# A minibinder against the RQC P-site tRNA stabilizing factor

## The starting design and how it sits

The design is an 84-residue helical minibinder, and its target is the RQC P-site tRNA stabilizing factor from Chrysiogenaceae. Structures and binding effects alike are computed with a model, not measured.

Target sequence: MRLDIFLKKSRLIKRRPLAKKMCDEGMVQVNGRVAKAGTKLLVGDTIAIDSASRLVEARIEELPGGNVRKDRAAELYSVLKNERKQINILDWFDDDEEDDDF

Starting binder sequence: HPSPDEQVKNMFIEFMTETNSKMYAMEDIPAAEKLTKDAYAYLKSSLKDNAPYISKKMVKLLNDKTEMFRDLLEEMVLMKKRAQ

Predicted complex (target, then binder):
Amino acid sequence: MRLDIFLKKSRLIKRRPLAKKMCDEGMVQVNGRVAKAGTKLLVGDTIAIDSASRLVEARIEELPGGNVRKDRAAELYSVLKNERKQINILDWFDDDEEDDDF
Amino acid sequence: HPSPDEQVKNMFIEFMTETNSKMYAMEDIPAAEKLTKDAYAYLKSSLKDNAPYISKKMVKLLNDKTEMFRDLLEEMVLMKKRAQ
């Protein structure tokens, strides 16, 4: 299963465009390596999300075959680490740089 | 004397900075969910209202950051839920 689809189905990141941007920025790792949105996942793989607001590490417990209910999405993984971060909004609006990394 | 682009951008930065601080400190999950929805709706409405008066580049920038901010707030809510 693709990383971005699992992130959406697990609701770790609800929108595939955001998941792609986070992967492209090097904010998402699979098994300790920065991963692309299309990275293929296996049960037992570890996902690390280093976002502006948090650092999350999760182990995949199940790869769903179909739709996943909201109240059961957290059962697809085990949380290994979940640390909140303080963010600086001003850094998002650096005037001299383009928003589009690619 | 800032340009219209800079004035609207600075208004967005100020709102997002204040809202992020409120969300960071917020413990009440229903209130955090409401703040997320209300903040997103406010920013989208403000962008729509200001779009005729600012550059297309700035409209794109502010829309992109508004969507990013919505996702940030939603991720913060998810962190609060997991911490229960």
């Amino acid at each position: 299963m693709r990383l971005d689809i699992f992130l959406k189905k697990s609701r770790l990141i609800k929108r595939r465009p955001l998941a792609k941007k986070m992967c492209d920025e090097g904010m998402v790792q699979v098994n300790g390596r920065v991963a692309k949105a299309g990275t293929k996942l296996l049960v037992g793989d570890t996902i690390a999300i280093d976002s502006a607001s948090r650092l999350v590490e999760a182990r995949i417990e199940e790869l769903p075959g179909g739709n996943v209910r909201k109240d059961r999405a957290a059962e697809l993984y085990s949380v290994l680490k979940n640390e909140r971060k303080q963010i600086n909004i001003l850094d998002w609006f650096d005037d001299d740089e383009e928003d589009d990394d690619f | 004397h800032p340009s219209p682009d800079e004035q609207v951008k600075n208004m967005f930065i100020e709102f997002m900075t204040e809202t992020n601080s409120k969300m960071y400190a917020m413990e009440d999950i229903p209130a955090a969910e409401k703040l997320t929805k209300d903040a997103y709706a406010y920013l989208k409405s403000s962008l729509k209202d200001n779009a005729p008066y600012i550059s297309k580049k700035m409209v794109k920038l502010l829309n992109d950051k508004t969507e990013m901010f919505r996702d940030l707030l939603e991720e913060m809510v998810l962190m609060k839920k997991r911490a229960q």

The binder touches the target with helices 1 and 3. From helix 1, K9, I13, M16 and N20 lie along a hydrophobic stretch of the target made of I87, I89, L90 and F93. From helix 3, L62, K65, M68, F69 and L72 gather around the target's aromatic pair, W92 and F93. Farther along, the contacts turn more polar: binder D71 and E74 form salt bridges with target R15, and binder E75 hydrogen-bonds to target S51.

Each variant is made from the baseline, the best design up to that point, and compared with it. Mutations always refer to binder positions.

## The target's R84 to L90 stretch and S51

Y24Q, in helix 1, is predicted to be tolerated, with no real change in binding. The tyrosine only brushes target R84, K85 and Q86, and the glutamine just as lightly touches R84 and I87, although the pose shifts. The ring seems to contribute little at this edge. The baseline keeps Y24.

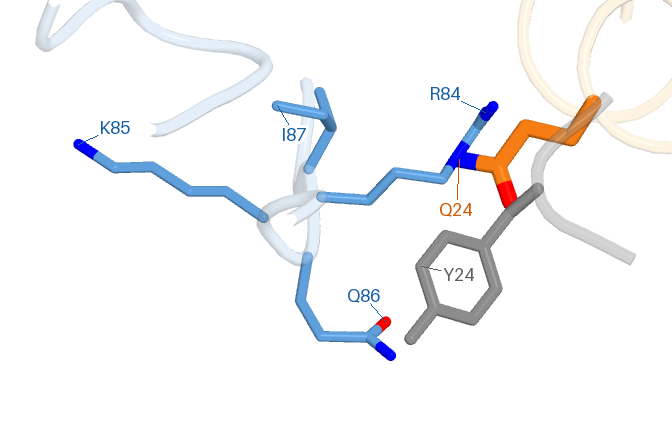
Y24Q beside target R84, K85, Q86 and I87, with the old side chain in gray, the new one in orange and target residues in blue. These views use one predicted model apiece and draw its polar contacts as dashes; the description keeps to bonds found in a majority of the models.

E75V, in helix 3, is predicted to diminish binding. The glutamate hydrogen-bonds to target S51, which a short, nonpolar valine side chain cannot do, and the model finds no reliable placement for the variant. This spot probably needs a side chain with reach and a polar tip, so E75 stays.

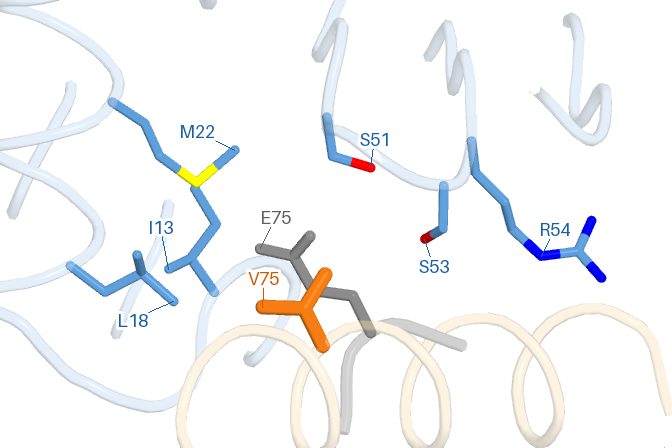
E75V with target S51, S53, R54 and nearby residues.

With P2L and T17I together, computed binding stays about level. Position 2, in a loop, makes no lasting target contact as proline or leucine. In helix 1, T17 grazes target I89, whereas isoleucine packs against both I89 and L90. That extra hydrophobic contact brings the pair no clear gain, and neither mutation is kept.

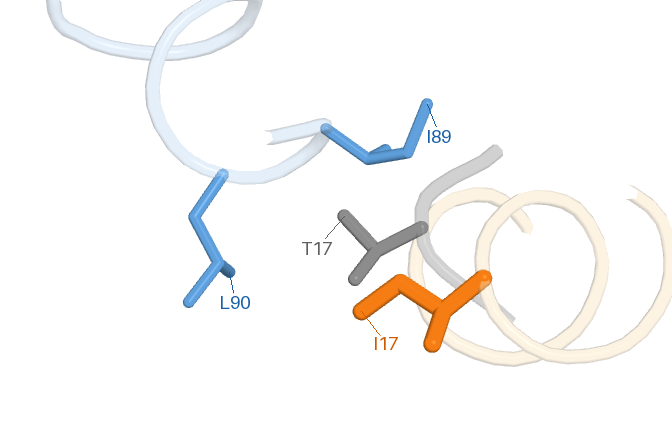
T17I next to target I89 and L90.

## From the target's W92 to R15 and R54

Predicted binding is weaker with K65Y in helix 3. The lysine does several jobs: its chain lies against target W92 and F93, it hydrogen-bonds to the W92 backbone, and it forms a salt bridge with target D99. With tyrosine, the complex has no dependable pose. A rigid, uncharged ring presumably cannot supply the same mix of packing and polar contacts. The lysine is retained.

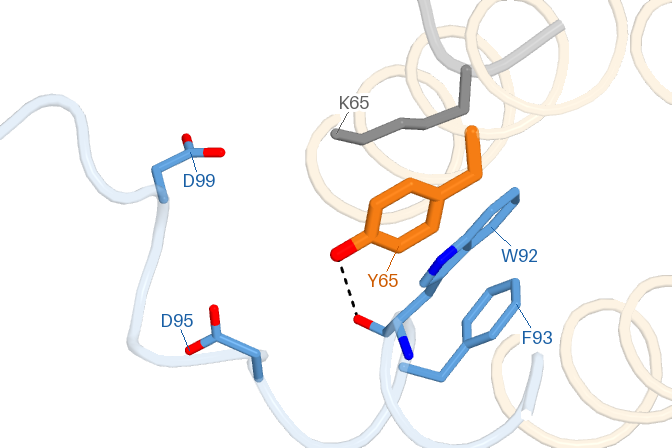
K65Y with target W92, F93, D95 and D99.

The helix 3 double mutation L72S and E75W is predicted to be damaging. L72 nestles among target A52, S53, I87 and W92, while E75 makes the hydrogen bond to S51. Serine takes away hydrophobic bulk, tryptophan puts a large ring in place of a carboxylate, and the model cannot dock the result with confidence. Either change could be responsible, and both are dropped.

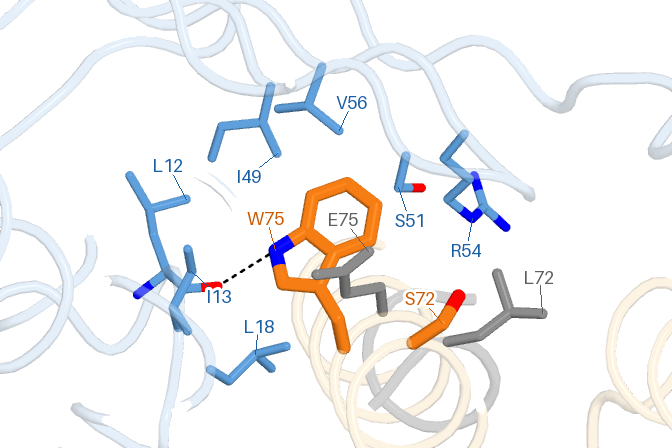
L72S and E75W with target residues including I49, S51, R54 and V56.

N20G, in helix 1, leaves predicted binding essentially unchanged. The asparagine rests on target I87, and glycine, having no side chain, gives up that contact. A polar amide against a hydrophobic residue apparently offers little to lose. The baseline remains the starting design.

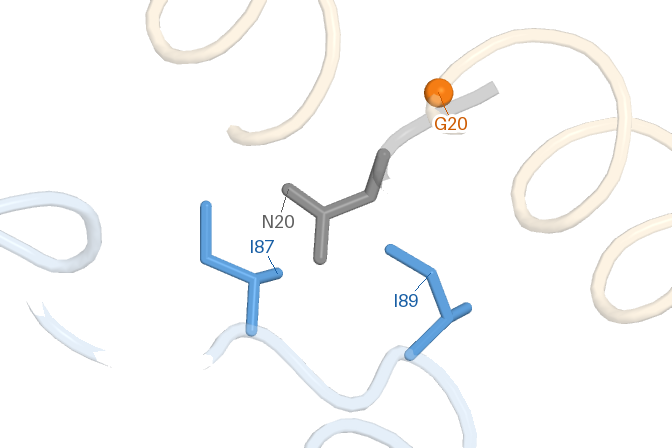
N20G near target I87 and I89.

Computed binding goes down with R70I in helix 3. The arginine packs against target R15, which brings two positive charges close together. Isoleucine removes that pairing, yet the variant lacks a trustworthy pose. The contacts do not explain the loss well, but they show that removing an apparent repulsion need not help. R70 stays.

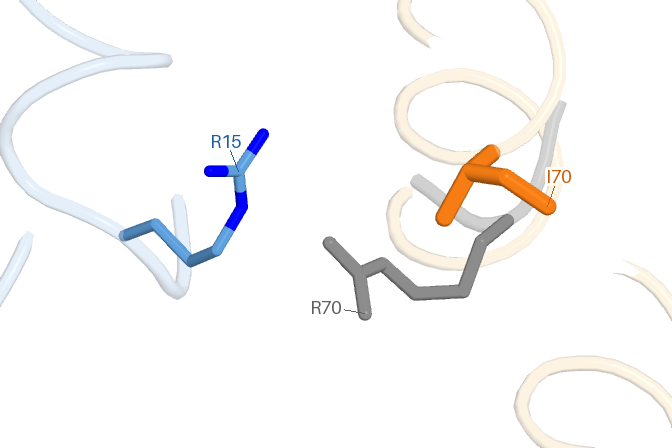
R70I beside target R15.

M79N, late in helix 3, makes little difference to predicted binding. The methionine leans on target R54, while the smaller, polar asparagine only skims target N82 and R84. In this pose, the methionine's packing appears dispensable. The mutation is not carried forward.

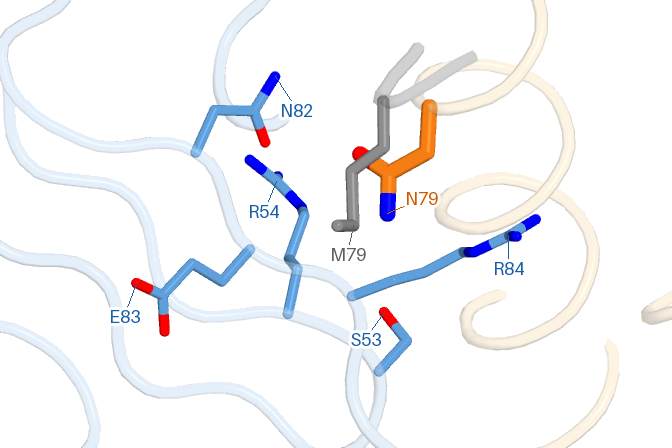
M79N with target S53, R54, N82, E83 and R84.

## Around the target's W92 and F93

Y24Q combined with M68K is predicted to boost binding greatly, and this variant becomes the baseline. Q24 in helix 1 still makes only glancing contacts, now with target K85 and I87. In helix 3, K68 packs on target W92 as the methionine did. Lysine's long chain can cover a ring while its charged end stays in water.

The larger change is a shift in the pose. Binder L61 now packs on target F93, binder L78 reaches target K21, and binder E75 hydrogen-bonds to the backbone of target A52. Binder R70 leaves target R15, and the salt bridge between binder D71 and R15 is lost. Since Y24Q alone was neutral, M68K seems necessary for the gain, but whether it would suffice by itself is untested. The benefit probably comes from how the whole binder now sits, since neither mutated residue adds a substantial contact.

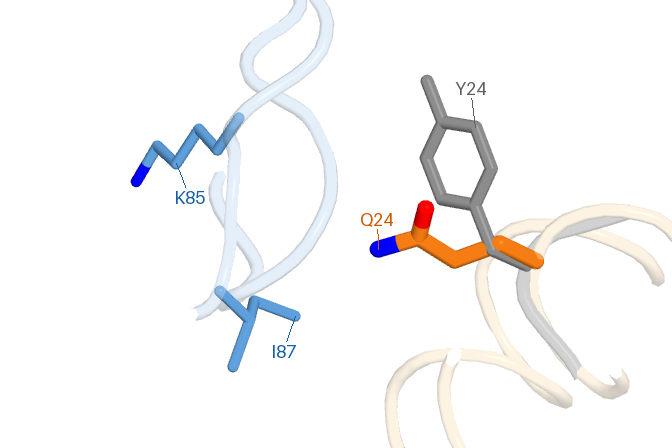
Y24Q near target K85 and I87, with the old binder laid onto the new pose.

L72I makes the design far less likely to bind, by the model. In the shifted pose, this helix 3 leucine packs against target I87 and W92, and with isoleucine no convincing pose emerges. The two side chains are equally large and similarly hydrophobic, but isoleucine branches next to the backbone and is somewhat less suited to a helix. Together with the earlier variant containing L72S, this suggests that leucine's particular shape matters. L72 is kept.

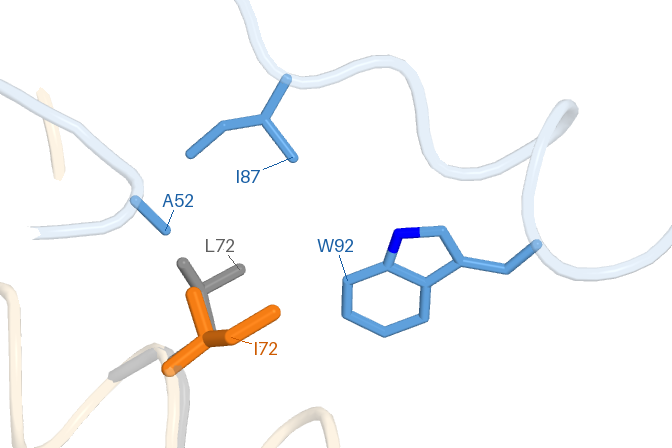
L72I with target A52, I87 and W92, the variant laid onto the earlier design's pose.

Predicted binding holds steady with E6M, near the start of helix 1. Neither glutamate nor methionine keeps a consistent contact with the target. Nearby, binder K9 gains a hydrogen bond to the backbone of target F93, without an evident benefit. The position looks peripheral, and the baseline keeps E6.

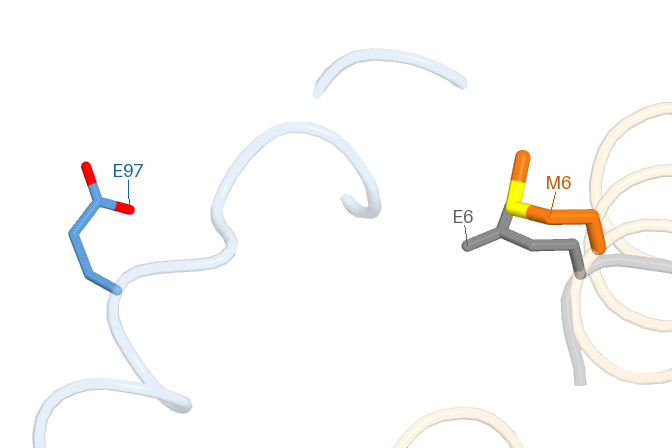
E6M near target E97.

Computed binding drops sharply when K65M and K81F are made together in helix 3. K65 still packs on target W92 and F93 and hydrogen-bonds to the W92 backbone. K81 packs on target L18, and its backbone hydrogen-bonds to target R15. The variant cannot be placed with confidence. Methionine resembles lysine's chain but lacks its amine, so a lost hydrogen bond is a plausible cause, though the ring at 81 could also be to blame. Neither mutation is adopted.

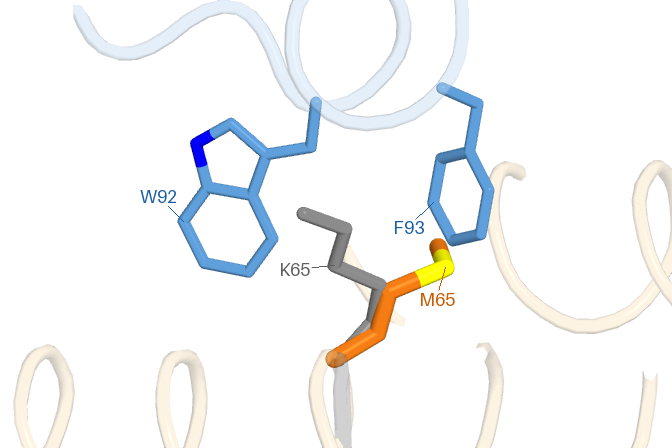
K65M against target W92 and F93, the variant laid onto the earlier design's pose.

## The target's strand surface and I87

M79K is predicted to be severely damaging. In the current pose, this helix 3 methionine sits among target M27, I49, S51 and R54, and the lysine variant yields no reliable complex. Lysine would probably bring a positive charge into a partly hydrophobic pocket beside an arginine. M79N was tolerated, but asparagine is uncharged and was tried in the earlier pose, when M79 packed only on R54. A position's tolerance may therefore change when the binder moves. M79 stays.

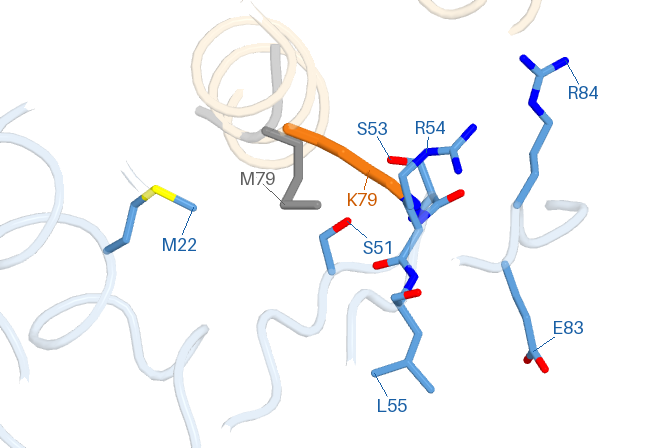
M79K with target M22, S51, R54 and their neighbors, the variant laid onto the earlier design's pose.

With N20L in helix 1, predicted binding is stronger. The asparagine hardly reaches target I87 in this pose, whereas leucine packs on both I87 and I89. Binder I13 also gains a contact with target I89. This fits the neutral result for glycine: asparagine seems to add little, while a hydrophobic side chain can make use of the two isoleucines. N20L joins Y24Q and M68K in the baseline.

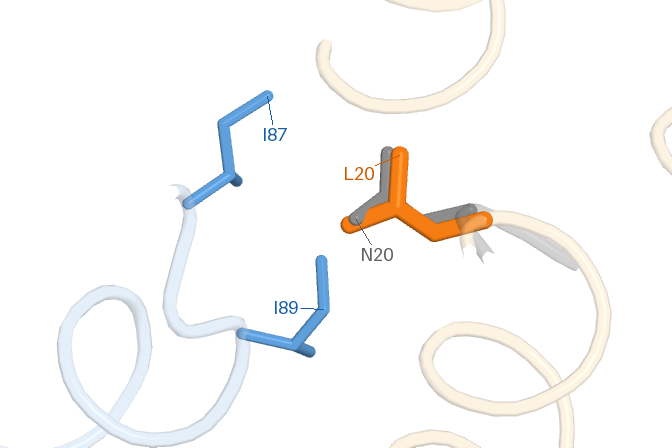
N20L against target I87 and I89.

## Beside the target's F93

K65G, in helix 3, is predicted to diminish binding. Glycine only grazes target W92 and F93, giving up the lysine's packing and its hydrogen bond to the W92 backbone. Binder I13 also loses its contact with target I89, and glycine may loosen the helix as well. Tyrosine, methionine and glycine all lack lysine's amine, which points to that group as important, although methionine was tried only with a second mutation. K65 is retained.

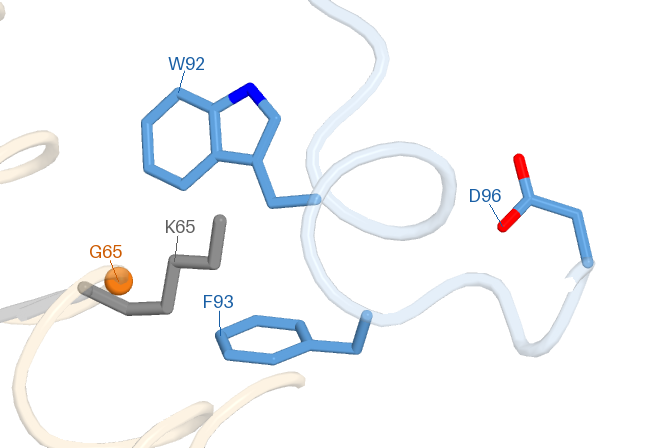
K65G with target W92, F93 and D96.

The pair A41S and L61R is predicted to be tolerated, with binding about the same. Position 41, in helix 2, has no persistent target contact in either form. In helix 3, L61 packs on target F93 and D96. Arginine keeps the F93 packing, hydrogen-bonds to that residue's backbone, and lies against target E97 in a salt bridge. Meanwhile, binder M16 loses its contact with F93, so gains and losses may cancel. Neither mutation is kept.

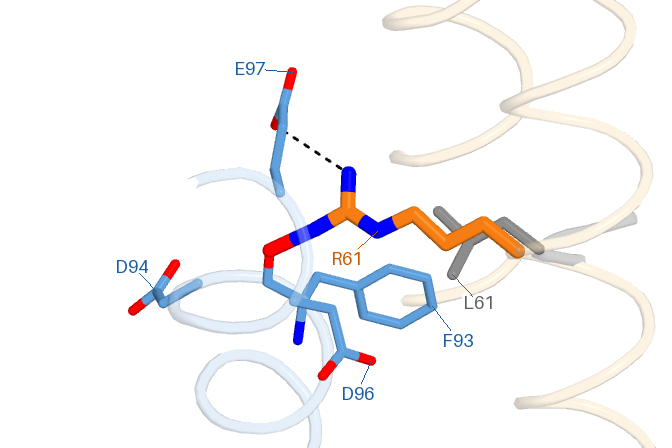
L61R with target F93, D94, D96 and E97.

## The resulting complex

The best design overall carries N20L, Y24Q and M68K. Its predicted binding is much stronger than that of the starting design, and its interface is modelled with confidence.

Final binder sequence: HPSPDEQVKNMFIEFMTETLSKMQAMEDIPAAEKLTKDAYAYLKSSLKDNAPYISKKMVKLLNDKTEKFRDLLEEMVLMKKRAQ

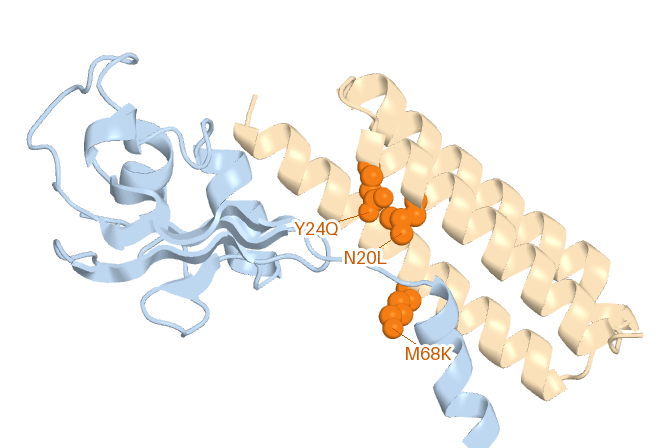
The whole final complex, with the target in pale blue, the binder in pale orange and the side chains that differ from the start as orange spheres.

## What the target wants from a binder

The predictions favor close hydrophobic coverage of target I87, I89, L90, W92 and F93. Binder I13, M16, L20, L61, L62, F69 and L72 provide it, with leucine preferred over asparagine at 20 and over isoleucine at 72. Lysine suits position 65, where it both packs on the aromatic pair and hydrogen-bonds to the target backbone. K68, also against W92, is favored in combination with Q24, which in the final model hydrogen-bonds to target R84.

At the far end of helix 3, the predictions favor a polar glutamate at 75, near the backbone of target A52, and a hydrophobic methionine at 79, against target M27 and I49. They argue against valine at 75, a positive charge at 79, isoleucine at 70 or 72, and replacing K65. Binder positions 2, 6 and 41 appear permissive, and added contacts at 17 or 61 bring no clear predicted gain in the pairs tried.